# Nanobody mutants against a Bacteroidota phage envelope protein

Target, a phage envelope protein from Bacteroidota: MFTIDQIKAAHEKVKSGADFPNYIQDLINLGVKGYDTIVSDGSVSYLGDNGFAASTEKKYDTLAVAAVANKERFIEFLVMHQDGQTDYYTFCQHAAQCGIAKWRVDIIEMSCTYYDTAENPILIEKIPA

Starting nanobody: QVQLVESGGGVVQPGRSLRLSCAASGFTFRNSAMGWYRQAPGKQRELVARISSSGSTINYADSVKGRFTISRDNSKNTMYLQMNSLKPEDTAVYYCAAIANLAWFGQLPYWGQGTQVTVSS

Modelled complex:
């Protein structure tokens, strides 16, 4: 079973995109199958075998997530964030406004899927191997 | 795989100019913010200039404002740094970087190998 401190230690070793495959391998070796980022409070739940999970603390006060997703507007905000035009909290506010309730990294599929409040996939990004 | 290859470095006298180039491959260049960083011996790597994916937003370190110009040509997958009025304190290894803020990780930079710029009389 893994701990949040072990995951943070693995994350801190990444200094370049070239280190990212090593980070993924570290997560695999810890038994992590994937992780969910919860838009309403910024917590991250790391998922393992047999229903095991470990979660980080809330990062911010609860954000209201819109009931209906707006994929096109979300993509615009995502691109702005990836360009460094918004900080992480602002991006989370934008995601909530666009009806994104969480996103899930699947380590086996190497994907990040953004979900609405009803668990519908809204957008899928491939994670570079 | 992501590859960033810098060129155009060299040894020049103070007051002269150099133009650095960064050839990029292995990712969608037009969707990525790019930057030039530099590192002098014994110092931390520092931002010199950053340019957004479209080229519409540009930031410079105060020490280079008015002397350096960053640009990009998305049709050629290339970023540039025009370095005018070079000073000895500009001496450093200059690195091309592709930087994105990723929801699923945080900031994930890719670095080139660097090109040496030496300004001395």
């Amino acid at each position: 079973m893994f701990t949040i401190d072990q995951i943070k230690a693995a994350h801190e070793k990444v200094k370049s995109g070239a280190d990212f495959p090593n980070y993924i391998q570290d997560l695999i070796n810890l038994g992590v199958k994937g992780y969910d980022t919860i838009v309403s409070d910024g917590s991250v739940s790391y998922l393992g075998d047999n229903g095991f999970a470990a979660s980080t603390e809330k990062k911010y006060d609860t954000l209201a997530v819109a009931a209906v997703a707006n994929k096109e507007r979300f993509i615009e905000f995502l691109v702005m964030h990836q360009d460094g035009q918004t900080d992480y909290y602002t991006f989370c506010q934008h995601a909530a406004q666009c009806g994104i309730a969480k996103w899930r990294v699947d380590i086996i599929e190497m994907s990040c899927t953004y979900y609405d409040t009803a668990e519908n996939p809204i957008l899928i990004e491939k994670i570079p191997a | 795989q992501v590859q960033l290859v810098e060129s155009g470095g060299g040894v020049v006298q103070p007051g002269r100019s150099l133009r650095l180039s960064c050839a990029a491959s292995g990712f969608t260049f037009r969707n990525s913010a790019m930057g030039w960083y530099r590192q002098a011996p014994g110092k931390q790597r520092e931002l010199v200039a950053r340019i957004s994916s479209s080229g519409s937003t540009i930031n410079y370190a105060d020490s280079v404002k008015g002397r350096f110009t960053i640009s990009r040509d998305n049709s050629k997958n290339t970023m540039y740094l025009q370095m005018n009025s070079l000073k000895p304190e500009d001496t450093a290894v200059y690195y091309c970087a592709a930087i994105a803020n990723l929801a699923w990780f945080g900031q994930l930079p890719y670095w080139g190998q660097g090109t040496q710029v030496t300004v001395s009389s």

The starting nanobody engaged the site mainly through CDR3. This loop lay against a largely hydrophobic target surface that included Phe20, Tyr23, Phe91 and Trp103, and also met the target's Val14 to Gly17 stretch and the helix bearing His81 and Gln82. CDR1 and CDR2 touched target Asp83.

Residues are numbered sequentially along each chain, not by an antibody scheme. No experiments underlie these structures or outcomes; all are computed predictions. Each mutant was made from, and compared with, the incumbent, the best design up to that point.

## Serine in place of Trp104

Serine in place of Trp104 was predicted to weaken binding greatly. This CDR3 tryptophan had rested against target Phe20, Val105, Cys112, Ile127 and Pro128, with its backbone hydrogen-bonded to Tyr35. The mutant could not be placed reliably, probably because a small polar side chain cannot cover so broad a hydrophobic surface.

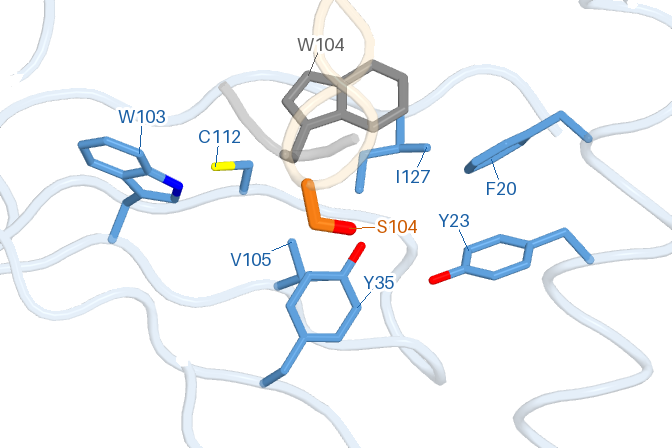
Serine (orange) in place of binder Trp104 (gray), overlaid on the incumbent's pose, with target residues including Phe20, Tyr35 and Val105 in blue. The close-ups each come from a single predicted structure, whose polar contacts are dashed; the text goes by what most predictions agree on, which may be fewer bonds.

## Asparagine in place of Arg50, valine in place of Tyr110

With asparagine in place of Arg50 and valine in place of Tyr110, the nanobody was far less likely to bind, by the model. Arg50 in CDR2 had only grazed target Gly84, while Tyr110 in CDR3 had covered target Gly17. No dependable pose emerged, and the loss could not be assigned to either mutation.

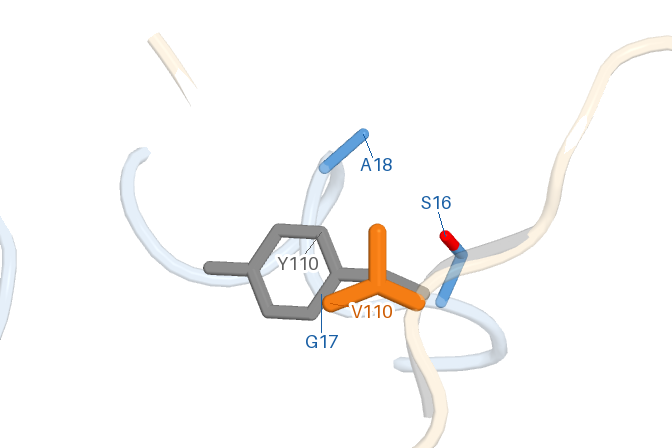
Valine in place of binder Tyr110, overlaid on the incumbent's pose beside target Ser16, Gly17 and Ala18.

## Isoleucine in place of Ala103

Isoleucine in place of Ala103 was predicted to impair binding. The CDR3 alanine had nestled against target Phe91, Trp103 and Tyr114. Isoleucine kept these neighbors and reached Leu78, but lost the backbone hydrogen bond to target Trp103. Elsewhere, binder Leu108 and Pro109 gained contacts while Ala33 and Trp111 lost theirs, suggesting that the branched side chain shifted the nanobody's seating.

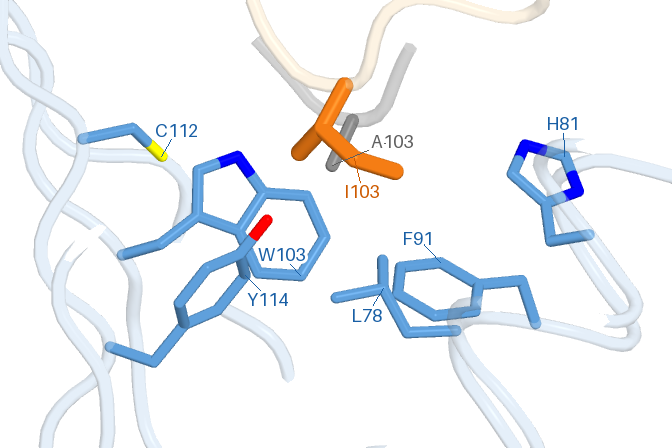
Isoleucine in place of binder Ala103, among target Leu78, Phe91, Trp103 and Tyr114.

## Glutamate in place of Trp104

Glutamate in place of Trp104 was predicted to be strongly deleterious. The tryptophan's extensive packing gave way to an uncertain pose. Besides removing the ring, the mutation presumably asked a carboxylate to give up water beside target Phe20, Val105 and Ile127, which offer no compensating charge.

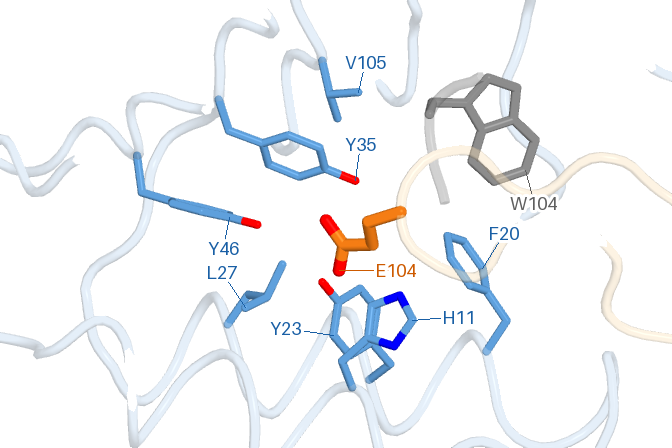
Glutamate in place of binder Trp104, overlaid on the incumbent's pose near target Phe20, Tyr23, Tyr35 and Val105.

## Proline in place of Ala100

The mutant with proline in place of Ala100 was inferior by the score. The alanine had merely brushed target Gln82, so lost contact hardly explained why the pose became unreliable. Proline restricts the backbone and removes an amide hydrogen, and it may have distorted CDR3 here.

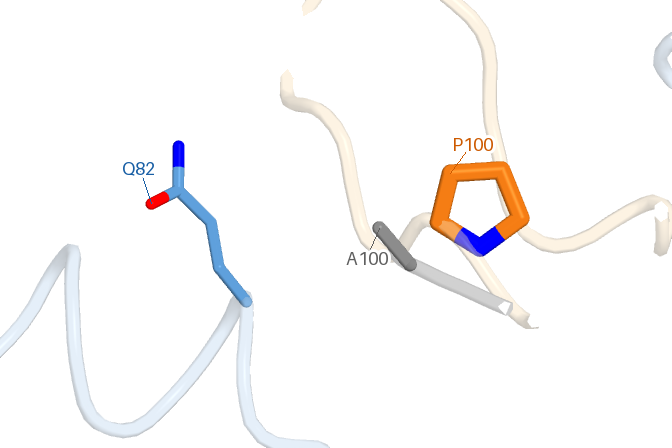
Proline in place of binder Ala100, next to target Gln82.

## Leucine in place of Asn101, asparagine in place of Trp104

Together, leucine in place of Asn101 and asparagine in place of Trp104 were predicted to impair binding severely. Asn101 in CDR3 had lain against target His81 and Gln82 and hydrogen-bonded to their backbone, which a leucine side chain cannot do. The mutant had no convincing placement. Since losing the tryptophan had been very costly by itself, the leucine's share remained unknown.

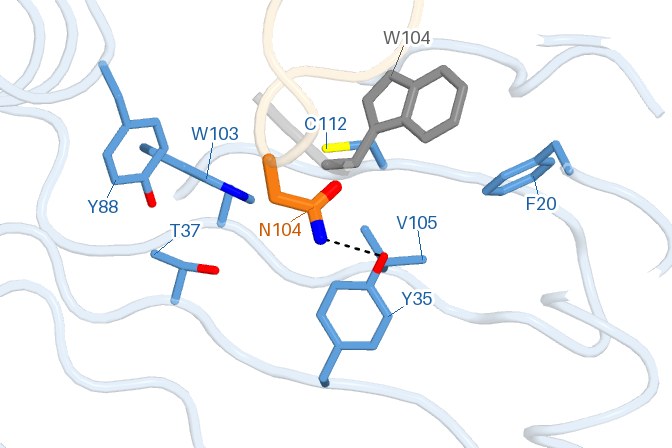
Asparagine in place of binder Trp104, with target Phe20, Tyr35, Val105 and Cys112.

## Glycine in place of Arg50

Glycine in place of Arg50 was predicted to weaken binding. The arginine's faint contact with target Gly84 disappeared. Farther off, binder Trp111 let go of target Lys15 and Ser16, while binder Pro109 picked up Ser16. The effect may have been indirect, with flexible glycine giving the binding loops less support.

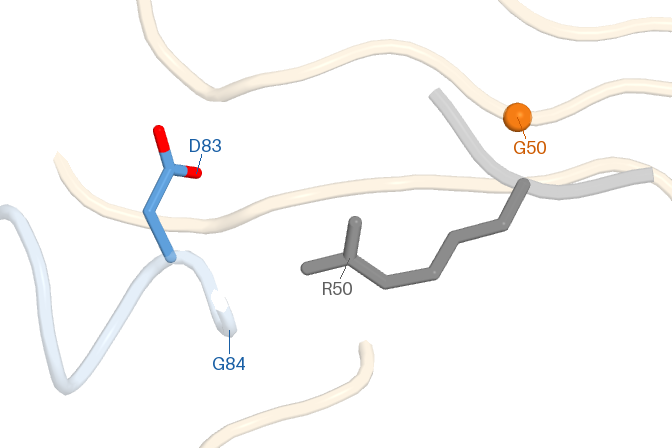
Glycine in place of binder Arg50, near target Asp83 and Gly84.

## Tyrosine in place of Asn101, glycine in place of Tyr110

Tyrosine in place of Asn101, paired with glycine in place of Tyr110, was far inferior by the score. A bulky ring replaced the compact amide at target His81 and Gln82, and the ring over target Gly17 was removed. Either change could have contributed to the poorly defined pose.

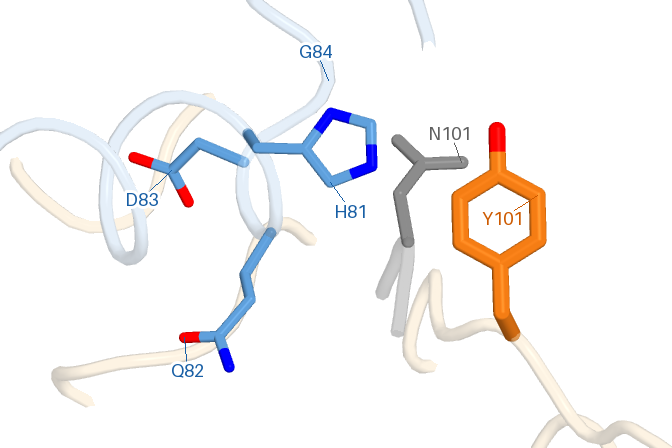
Tyrosine in place of binder Asn101, overlaid on the incumbent's pose along target His81 to Gly84.

## Valine in place of Phe105, phenylalanine in place of Tyr110

By the model, valine in place of Phe105 with phenylalanine in place of Tyr110 made binding much less likely. Phe105 in CDR3 had fitted among target His11, Val14, Phe20 and Tyr23, its backbone hydrogen-bonded to His11. The mutant found no trustworthy pose. Shrinking that ring to valine seemed a likelier cause than removing the tyrosine hydroxyl, but neither was tested alone.

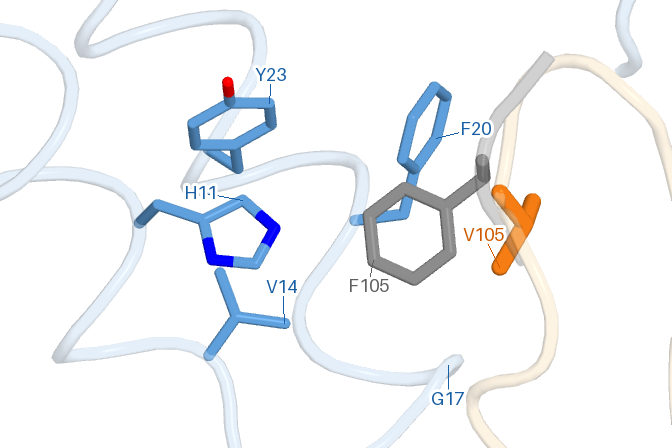
Valine in place of binder Phe105, facing target His11, Val14, Phe20 and Tyr23.

## Tryptophan in place of Arg50, tyrosine in place of Phe105

The combination of tryptophan in place of Arg50 and tyrosine in place of Phe105 was predicted to be deleterious. Tryptophan made fuller contact with target Gly84, and tyrosine kept all the phenylalanine's partners, so the contacts did not explain the result. Burying a hydroxyl or losing the arginine may have carried a cost.

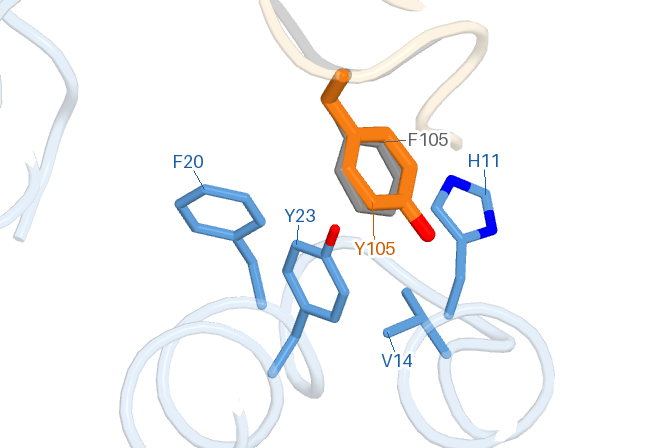
Tyrosine in place of binder Phe105, among target His11, Val14, Phe20 and Tyr23.

## Aspartate in place of Asn31, methionine in place of Leu108

Aspartate in place of Asn31 with methionine in place of Leu108 was predicted to be roughly neutral. Position 31 in CDR1 lost a marginal contact with target Asp83. In CDR3, leucine had touched target Gly17 and Phe20, whereas methionine ran along Val14 to Gly17 and formed a backbone hydrogen bond with Gly17. Gains elsewhere, including a hydrogen bond from binder Arg50 to target Gly84, appeared to offset losses such as that between binder Phe105 and target His11. The starting design remained the incumbent.

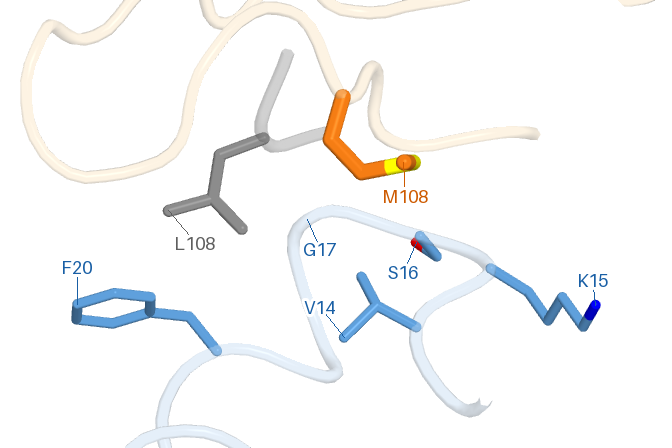
Methionine in place of binder Leu108, beside target Val14 to Gly17 and Phe20.

## Tryptophan in place of Pro109

Tryptophan in place of Pro109 was predicted to strengthen binding, and this mutant became the incumbent. The CDR3 position kept its main-chain hydrogen bond with target Gly17 and gained no partner, while binder Trp111 lost its contacts with target Lys15 and Ser16. The contacts left the gain unexplained; release from proline's constraint may have let the loop sit more comfortably.

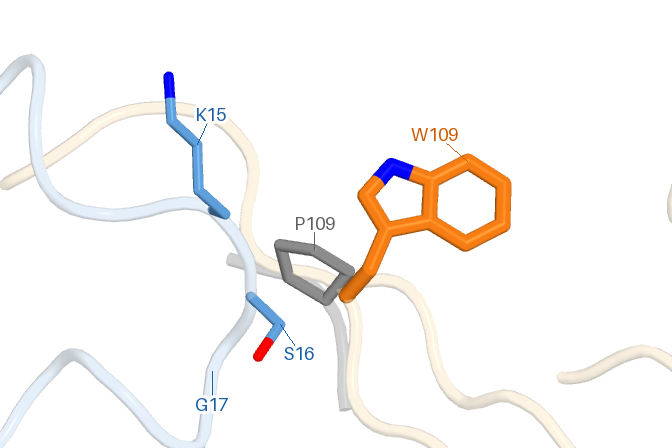
Tryptophan in place of binder Pro109, near target Lys15, Ser16 and Gly17.

## Tyrosine in place of Thr57, phenylalanine in place of Trp109

The mutant with tyrosine in place of Thr57 and phenylalanine in place of Trp109 was superior by the score, and both mutations were carried forward. The CDR2 threonine had made no lasting contact, whereas the longer tyrosine reached target Gln85. Binder Phe109 retained the bond to target Gly17 and added a backbone hydrogen bond to Ser16. Either addition could have helped.

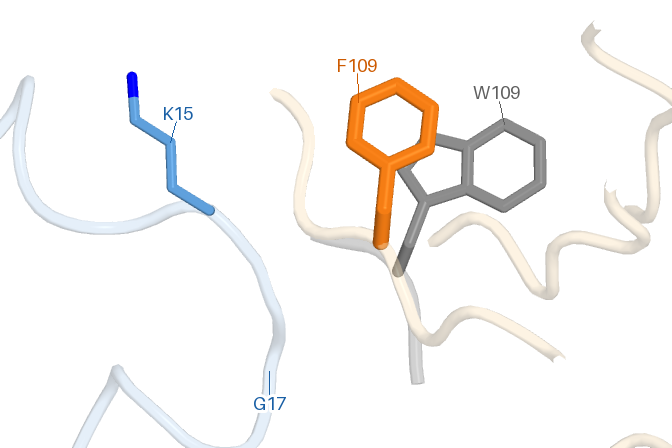
Phenylalanine in place of binder Trp109, with target Lys15 and Gly17.

## Proline in place of Ala33 and of Ala103

Prolines in place of Ala33 and Ala103 were jointly predicted to improve binding, giving a new incumbent. Pro33 in CDR1 touched target Asp83, as alanine had. Pro103 kept target Phe91 and Trp103, gave up Tyr114, and reached Leu78 and His81. Unlike isoleucine, it added nonpolar bulk while preserving the backbone hydrogen bond to target Trp103, although binder Asn101 lost its main-chain bond with target Gln82. Closer packing or stiffer loops may have helped, but the two prolines' effects were not separated.

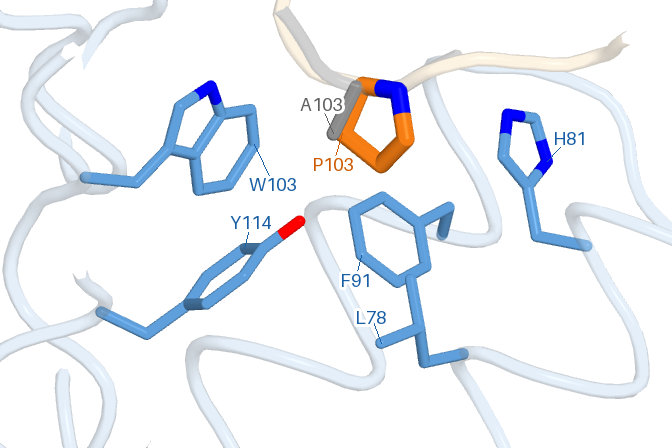
Proline in place of binder Ala103, among target Leu78, His81, Phe91, Trp103 and Tyr114.

## Threonine in place of Ser53, leucine in place of Phe105

Threonine in place of Ser53 with leucine in place of Phe105 was predicted to weaken binding sharply, and neither was kept. In CDR2, threonine preserved serine's hydrogen bonds to target Asp83 and added packing there. Leucine held target Phe20 and Tyr23 but lost Val14 and His11, including the backbone hydrogen bond. Contacts also shifted around binder Pro33, Asn101 and Pro103. The missing aromatic ring was the more plausible cause, though it was not isolated.

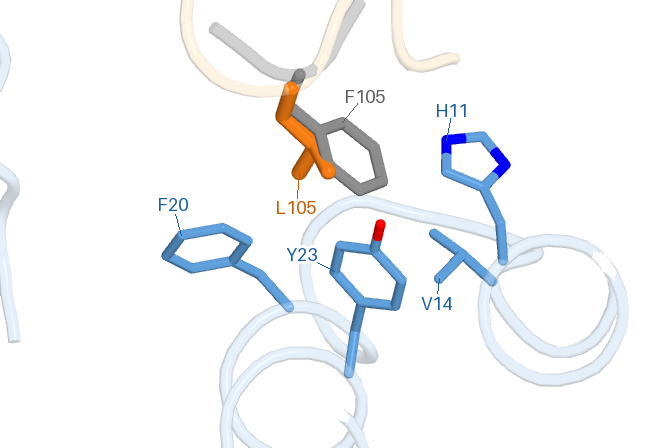
Leucine in place of binder Phe105, facing target His11, Val14, Phe20 and Tyr23.

## The best design and what the target favored

The best design of the series: QVQLVESGGGVVQPGRSLRLSCAASGFTFRNSPMGWYRQAPGKQRELVARISSSGSYINYADSVKGRFTISRDNSKNTMYLQMNSLKPEDTAVYYCAAIANLPWFGQLFYWGQGTQVTVSS

It carried prolines in place of Ala33 and Ala103, tyrosine in place of Thr57 and phenylalanine in place of Pro109. By the model, it was far more likely to bind than the starting nanobody, and its interface was predicted with confidence.

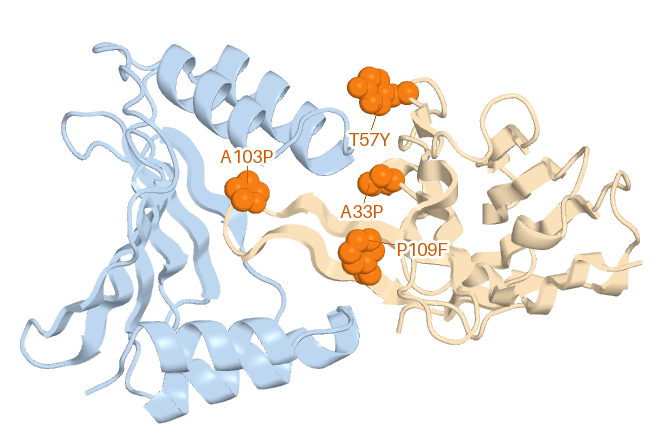
The whole final complex, with the target pale blue, the binder pale orange and side chains that differ from the start as orange spheres.

The predictions favored an aromatic core in CDR3, with binder Trp104 spread over target Phe20, Val105 and Ile127, and binder Phe105 among target His11, Val14, Phe20 and Tyr23. The evidence was firmest for Trp104, since Phe105 changed only in double mutants. Beside them, binder position 103 suited a compact nonpolar residue, proline or alanine, that kept the backbone hydrogen bond to target Trp103.

Around this core, the favored designs retained small hydrogen-bonding residues: binder Asn101 at target His81 and Gln82, and binder Ser53 at target Asp83. An aromatic residue was preferred to proline at binder position 109, whose backbone paired with target Gly17. Binder Tyr57 and Pro33 each belonged to a favorable pair, and methionine at 108 appeared tolerated.

The predictions argued against polar or charged replacements for binder Trp104, isoleucine at 103, proline at 100 and glycine at 50. More tentatively, because the mutations came in pairs, they also disfavored replacing binder Asn101, Phe105 or Tyr110.